# Mutations in a minibinder against a bacterial CdiI immunity protein domain-containing protein

Target sequence: MSDVLALLDVFHRARDLVARPGNDFAWSSWRDGDHALEEIDAIILRLQRGEIPARQAMSILFAPTGPMQELSLSSGWGNRFLGLAEEFDAAIGDAP

Starting binder sequence: MSPREEREFRKAARALIRSILEGELNDGGADPLEVAERFVRRFARHTGLDAEELPDLFYEVYEEGEAAAAQ

Backbone model:
């Protein structure tokens, strides 16, 4: 229960950063902002229903070499990303 | 550390260091050294690499970035 709420908070905050105008997607694995938001929104919808998506599906977005880190560094919010990534790590917990 | 892991670390570190040197990472008054330490620790945690080697490697990449920026 607290994991779902913590994950939801983290992904909402990530969505806000990704949705900002001025993000530079040229260097990220995401082709454009609409595709990035589609991935994040799919996860948020599952969490809002009280479901936890597959760990891999969530973890790949926050991977140290993943698309969100790439975007954050090219767009100037890399420090904010690292903070969110730490919160994600805490919310998702250790693998069973 | 495998050659692949070293290449991935260097690639990610260069991107972070470029953001630091261009002043783009320091939003909100964050200390670049603390940001670098968080990056290194998280990278080591997720890859299982030896945390003792990564700070020295990060510093090597940082010096390379400074030298390139000075040219």
């Amino acid at each position: 229960m607290s994991d779902v709420l913590a994950l939801l908070d983290v992904f909402h905050r990530a969505r806000d950063l990704v949705a900002r105008p001025g993000n530079d997607f040229a260097w990220s694995s995401w082709r454009d902002g609409d595709h990035a938001l589609e991935e994040i929104d799919a996860i948020i919808l599952r969490l809002q229903r009280g479901e936890i998506p597959a760990r891999q599906a969530m973890s790949i977005l926050f991977a140290p070499t993943g698309p969100m880190q790439e975007l954050s560094l090219s767009s100037g919010w890399g420090n904010r990303f690292l903070g969110l990534a730490e919160e994600f790590d805490a919310a998702i917990g250790d693998a069973p | 550390m495998s050659p692949r892991e070293e290449r991935e670390f260097r690639k990610a570190a260069r991107a972070l260091i470029r953001s630091i040197l261009e002043g783009e990472l320091n939003d909100g008054g964050a200390d670049p050294l603390e940001v670098a330490e968080r990056f290194v620790r998280r990278f080591a945690r997720h890859t299982g690499l030896d945390a003792e080697e990564l700070p020295d490697l990060f510093y090597e990449v940082y010096e390379e970035g400074e030298a390139a920026a000075a040219q």

All structures and binding outcomes here come from prediction, and none from measurement.

## Trial 1: Phe39Met

Phe39Met, in binder helix 2, leaves predicted affinity about level with that of the starting design, which remains the reference for comparison. Phenylalanine only grazes target Gln69 and Leu82. The more flexible methionine packs against target Leu73, Gly78 and Leu82, and binder Phe43 reaches target Thr65, but the added contacts bring no clear advantage.

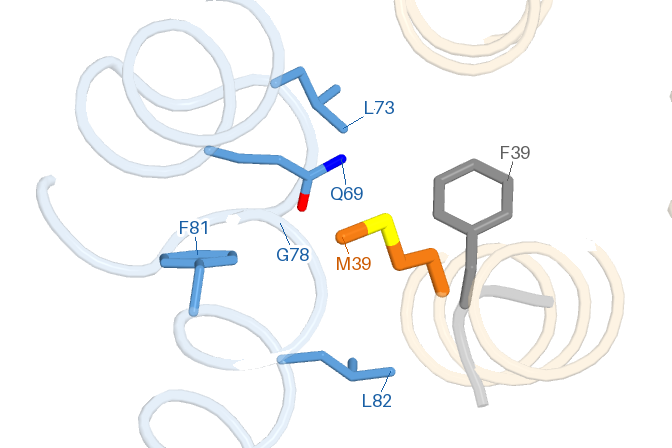
Phe39Met near target Leu73, Gly78 and Leu82, with the old side chain gray, the new one orange and target residues blue. The close-ups each come from a single predicted structure, whose polar contacts are dashed; some don't hold up in repeat predictions, and the text doesn't count them.

## Trial 2: Arg42Asn

The predicted effect of Arg42Asn in helix 2 is neutral, and the reference stands. Arginine hydrogen-bonds to the target's Phe62 backbone, rests on its Ala85 and forms a salt bridge with its Asp89. The shorter asparagine scarcely reaches the target, and binder His46 loses its hydrogen bond to target Asp89. New packing by binder Arg38, Arg45 and His46 may compensate.

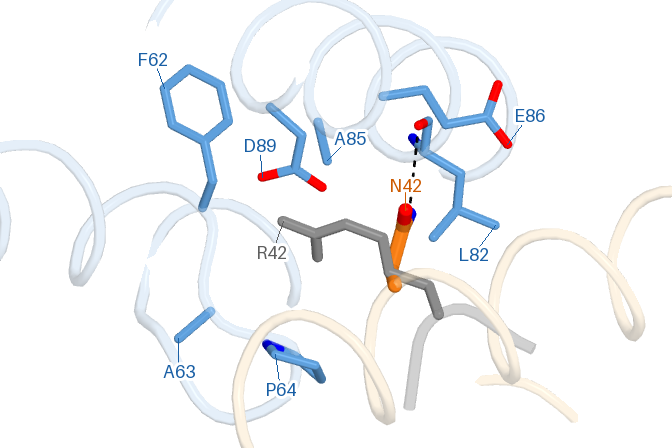
Arg42Asn beside target Phe62, Ala85 and Asp89.

## Trial 3: Ser19Trp and Val35Glu

Together, Ser19Trp and Val35Glu are predicted to weaken binding, and neither is kept. In the reference, Ser19 of helix 1 hydrogen-bonds to the backbone of target Leu73, while Val35 of helix 2 lies against target Asn79. The variant cannot be placed reliably on the target. Crowding by tryptophan and a charge at a packing site are both possible causes.

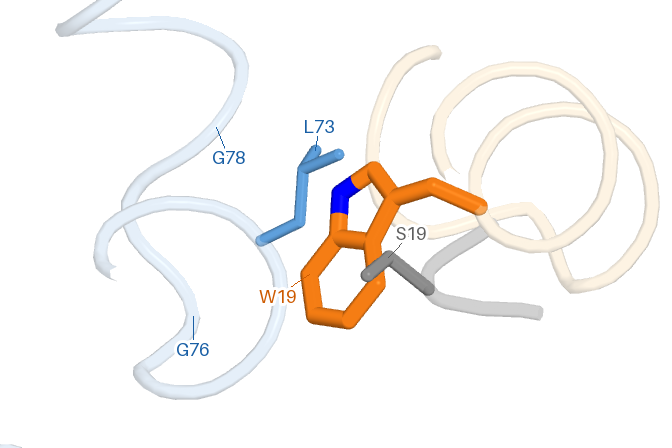
Ser19Trp with target Leu73, Gly76 and Gly78.

## Trial 4: Arg42Lys

With Arg42Lys, predicted affinity falls, so arginine stays. Lysine retains the charge but lacks the branched guanidinium group of the arginine that spans target Phe62 and Asp89. Yet asparagine lacks it too and is tolerated. Without a dependable model of the lysine complex, the loss remains unexplained.

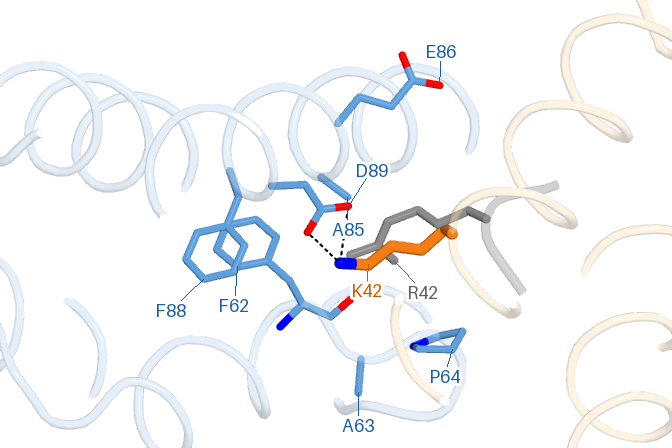
Arg42Lys near target Phe62, Ala85 and Asp89.

## Trial 5: Ile17Val and Phe39Met

The combination of Ile17Val and Phe39Met is far superior by the score and becomes the reference. Methionine again covers target Leu73, Gly78 and Leu82. Binder Ser19 now packs against target Leu73, and Asp27, in the loop between the binder's helices, gains hydrogen bonds to target Asn79.

Position 17 in binder helix 1 makes no stable target contact before or after. Since Phe39Met alone is neutral, Ile17Val evidently matters, by itself or with methionine. The smaller valine may let the helices and loop settle differently.

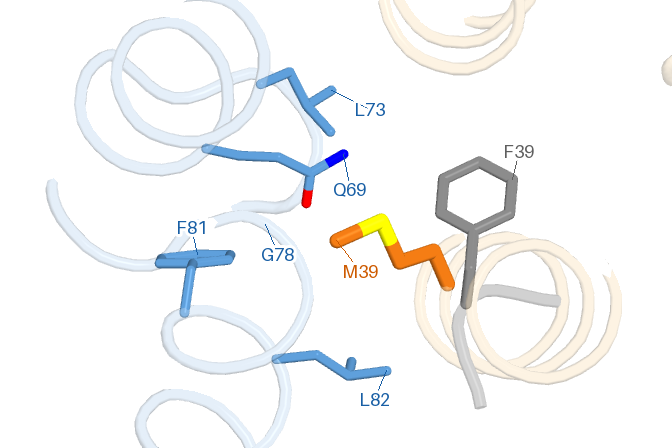
Phe39Met among target Gln69, Leu73, Gly78 and Leu82.

## Trial 6: Met39Leu

Met39Leu has a negative predicted effect and is dropped. Like phenylalanine, leucine merely brushes target Gln69 and Leu82. Binder Ala15 and Arg38 pick up contacts, but those just gained by binder Ser19 and Asp27 disappear. Hydrophobicity alone seems insufficient, as methionine's unbranched chain probably fits where a forked one cannot.

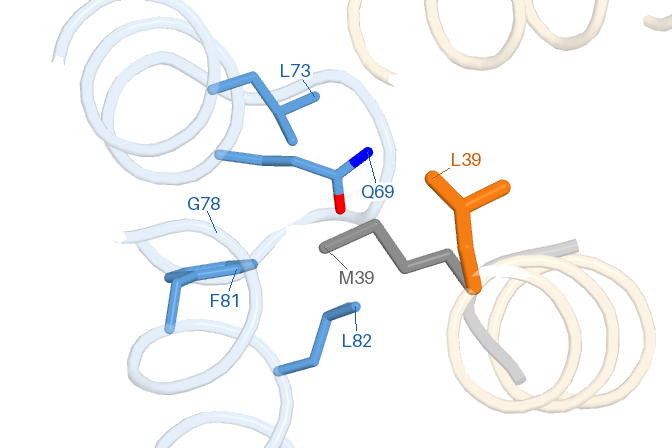
Met39Leu facing target Gln69, Leu73 and Leu82.

## Trial 7: Lys11Arg

Predicted affinity is essentially unchanged by Lys11Arg in helix 1, and the reference keeps lysine. Both side chains form a salt bridge with target Glu70, suggesting that either positive group serves here.

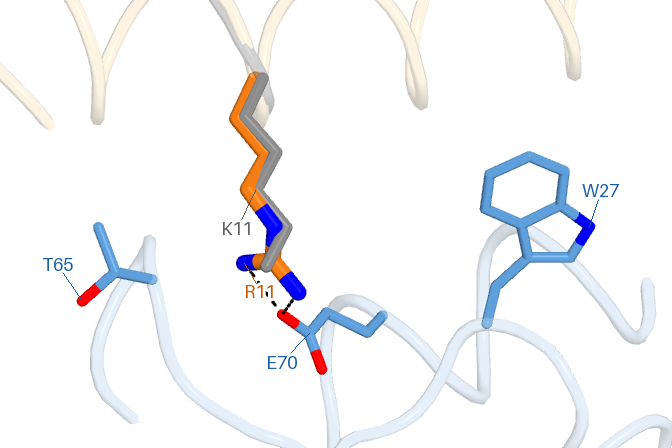
Lys11Arg with target Trp27, Thr65 and Glu70.

## Trial 8: Asp27Pro and Arg38Asn

Predicted affinity falls sharply with Asp27Pro and Arg38Asn, and both are discarded. In the reference, binder Asp27 hydrogen-bonds to the backbone of target Asn79 and Arg80 and pairs with the latter's charge. Binder Arg38 lies on target Leu82 and forms a salt bridge with target Glu86.

The variant's binding geometry is uncertain. Both mutations remove a charge, and proline also lacks a backbone amide hydrogen, so either could be responsible.

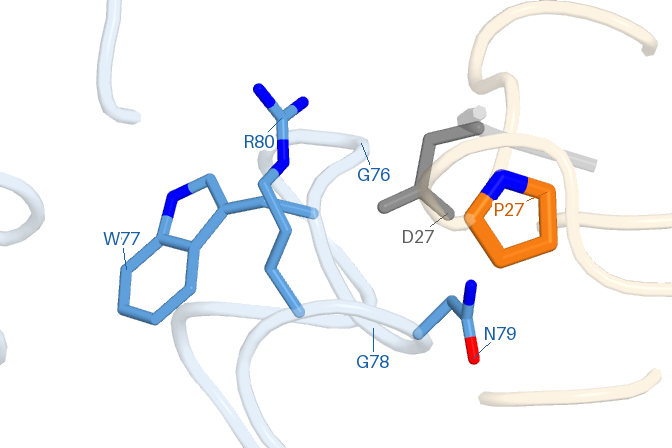
Asp27Pro near target Trp77, Asn79 and Arg80, with the variant laid onto the earlier design's pose.

## Trial 9: Glu8His and Asp27Ser

The variant carrying Glu8His and Asp27Ser is inferior by the score and is set aside. Either residue at position 8 of helix 1 only skims target Thr65. In the loop, serine trades aspartate's network with target Trp77, Asn79 and Arg80 for a hydrogen bond to the target's Gly76 backbone. This is the likelier cause, although neither mutation is tested alone.

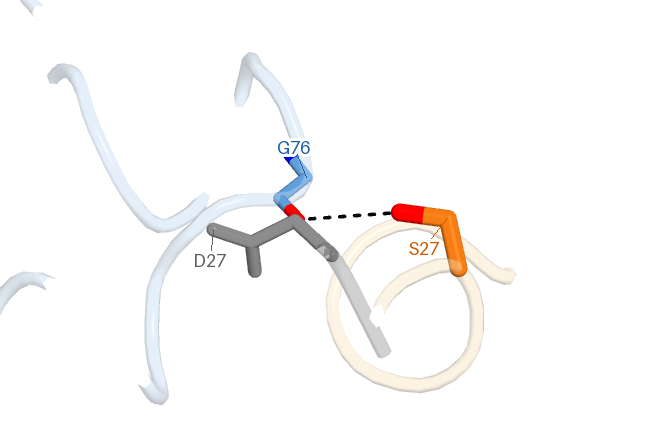
Asp27Ser beside target Gly76, with the old binder laid onto the new pose.

## Trial 10: Ala15Val and Ala30Thr

Ala15Val with Ala30Thr is predicted to weaken binding, so both alanines remain. Valine in helix 1 packs against target Leu73, which alanine hardly reaches, but threonine in the loop loosens the contact with target Asn79. Binder Asp27 also loses packing on target Trp77 and hydrogen bonds to target Asn79. Added bulk at either site may displace the loop.

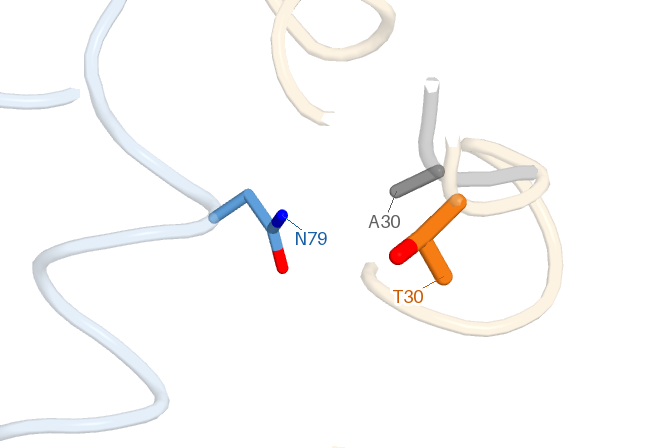
Ala30Thr next to target Asn79.

## Trial 11: Arg38Val and Phe43Tyr

The predicted effect of Arg38Val and Phe43Tyr, both in helix 2, is negative, and the reference is unchanged. Tyrosine sits on target Pro64 and Thr65 as phenylalanine does. Valine still meets target Leu82 but cannot pair with target Glu86, and hydrogen bonding by binder Ser19 and Asp27 is reduced. The missing salt bridge is a plausible cause, though it is not isolated.

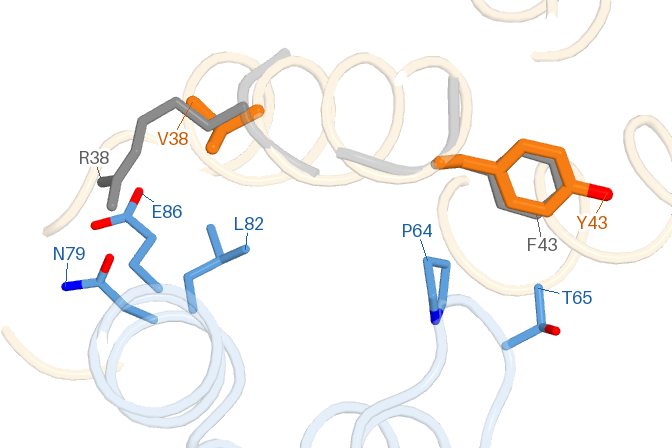
Arg38Val and Phe43Tyr with target Pro64, Thr65, Leu82 and Glu86.

## Trial 12: Met39Thr

Met39Thr is inferior by the score, and methionine is retained. The short, polar threonine gives up the packing on target Leu73, Gly78 and Leu82 for glancing contact with target Gln69 and Leu82. As with leucine, the result suggests that this site needs a side chain with flexible reach.

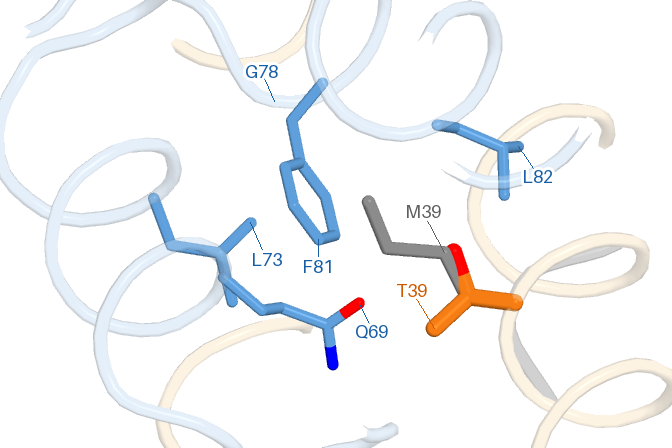
Met39Thr opposite target Leu73, Gly78 and Leu82.

## Trial 13: Glu24Lys

Predicted affinity rises greatly with the loop mutation Glu24Lys, giving a new reference. Glutamate only grazes target Gly76, whereas lysine lies against target Ser74 and hydrogen-bonds to its backbone. Binder Ser19 and Glu22 also gain packing on target Trp27, as does binder Leu25 on target Leu73.

Unlike glutamate, lysine can donate a hydrogen bond to a backbone carbonyl. Its charge may also be better suited to nearby target Asp24.

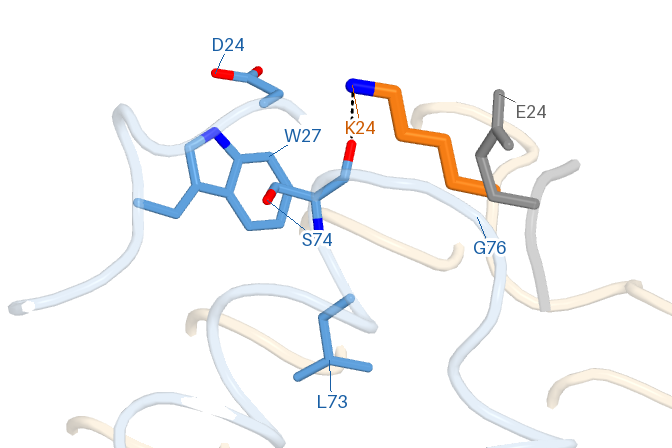
Glu24Lys near target Asp24, Trp27, Ser74 and Gly76.

## Trial 14: Leu25Asn

Leu25Asn has a strongly negative predicted effect and is not carried forward. This loop leucine covers target Leu73 and Gly78, while the polar asparagine just brushes target Gly76. Binder Ser19 and Glu22 lose their packing as well. New contacts, including salt bridges from binder Lys11 to target Glu70 and binder Lys24 to target Asp24, apparently cannot replace the hydrophobic anchor.

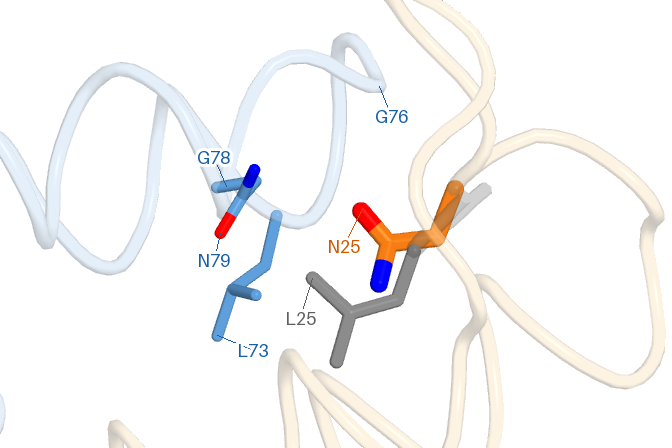
Leu25Asn with target Leu73, Gly76 and Gly78.

## Trial 15: Leu16Ile and Phe43Tyr

Leu16Ile and Phe43Tyr together are predicted to strengthen binding, and both enter the reference. Each site keeps its partners: target Leu73 for isoleucine in helix 1, and target Pro64 and Thr65 for tyrosine. Binder Asp27 regains a backbone hydrogen bond to target Asn79 that is lost in trial 13, while binder Ser19 slips off target Trp27. These small shifts do not clearly explain the gain or assign it to either mutation.

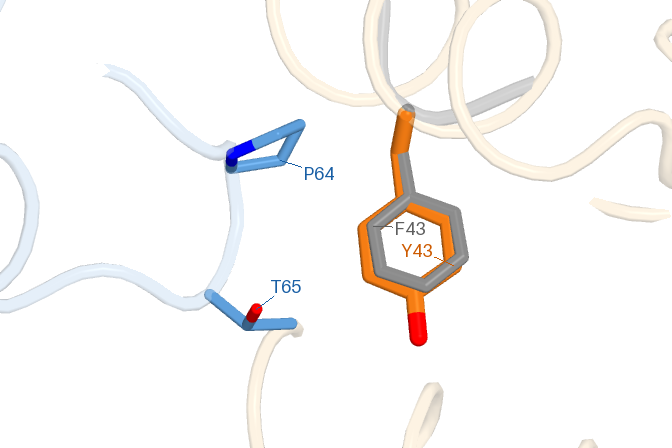
Phe43Tyr beside target Pro64 and Thr65.

## Trial 16: Glu22Lys and Val35Ala

With Glu22Lys and Val35Ala, predicted affinity falls and the reference holds. Glu22 in binder helix 1 rests on target Trp27, but lysine finds no consistent partner. Alanine is too short to preserve valine's packing on target Asn79. Binder Asp27 also loses its backbone hydrogen bond to that residue, and binder Met39 its packing on target Gln69. Either mutation could account for the decline.

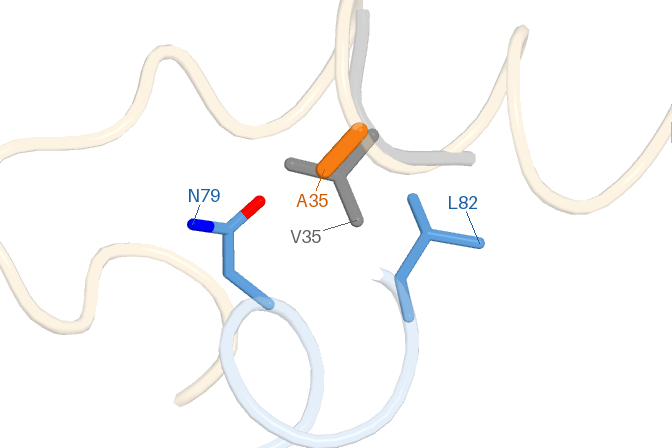
Val35Ala near target Asn79 and Leu82.

## The design with Leu16Ile, Ile17Val, Glu24Lys, Phe39Met and Phe43Tyr

The reference from trial 15 is the best design overall. It is far superior to the start by the score, and its interface is predicted with confidence.

Final binder sequence: MSPREEREFRKAARAIVRSILEGKLNDGGADPLEVAERMVRRYARHTGLDAEELPDLFYEVYEEGEAAAAQ

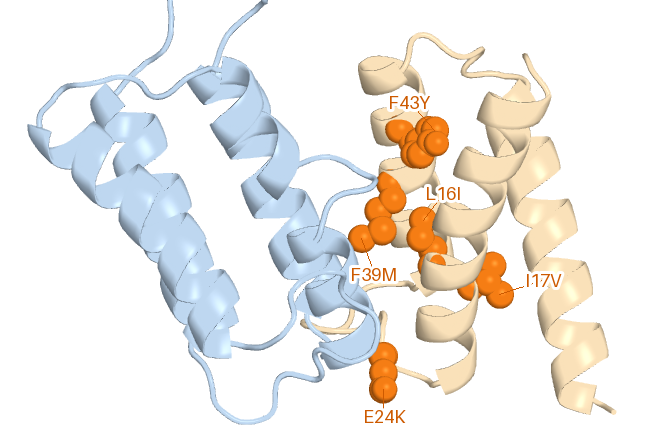
The whole final complex, with the target pale blue, the binder pale orange and side chains that differ from the start as orange spheres.

## What this target wants from a binder

The predictions favor nonpolar cover over the patch formed by target Leu73, Gly78 and Leu82, supplied by binder Ile16, Leu25 and the flexible Met39, with an aromatic ring at binder position 43 against target Pro64 and Thr65. In the binder, Val17 is favored in combination with Met39, and Ile16 with Tyr43.

Around this patch, they favor polar groups that engage the target's backbone: binder Ser19 at target Leu73, binder Lys24 at target Ser74, and binder Asp27 at target Asn79 and Arg80. Binder Ala30 and Val35 pack on that same asparagine, and binder Glu22 on target Trp27. Arginines at binder positions 38, 42 and 45 complement target Glu86 and Asp89, although position 42 tolerates asparagine.

The predictions disfavor leucine or threonine at binder position 39, asparagine at 25, glutamate at 24 and lysine at 42. Less certainly, because the evidence comes from paired mutations, they also disfavor replacing binder Glu22, Asp27, Val35 or Arg38, and adding bulk at binder positions 15, 19 or 30.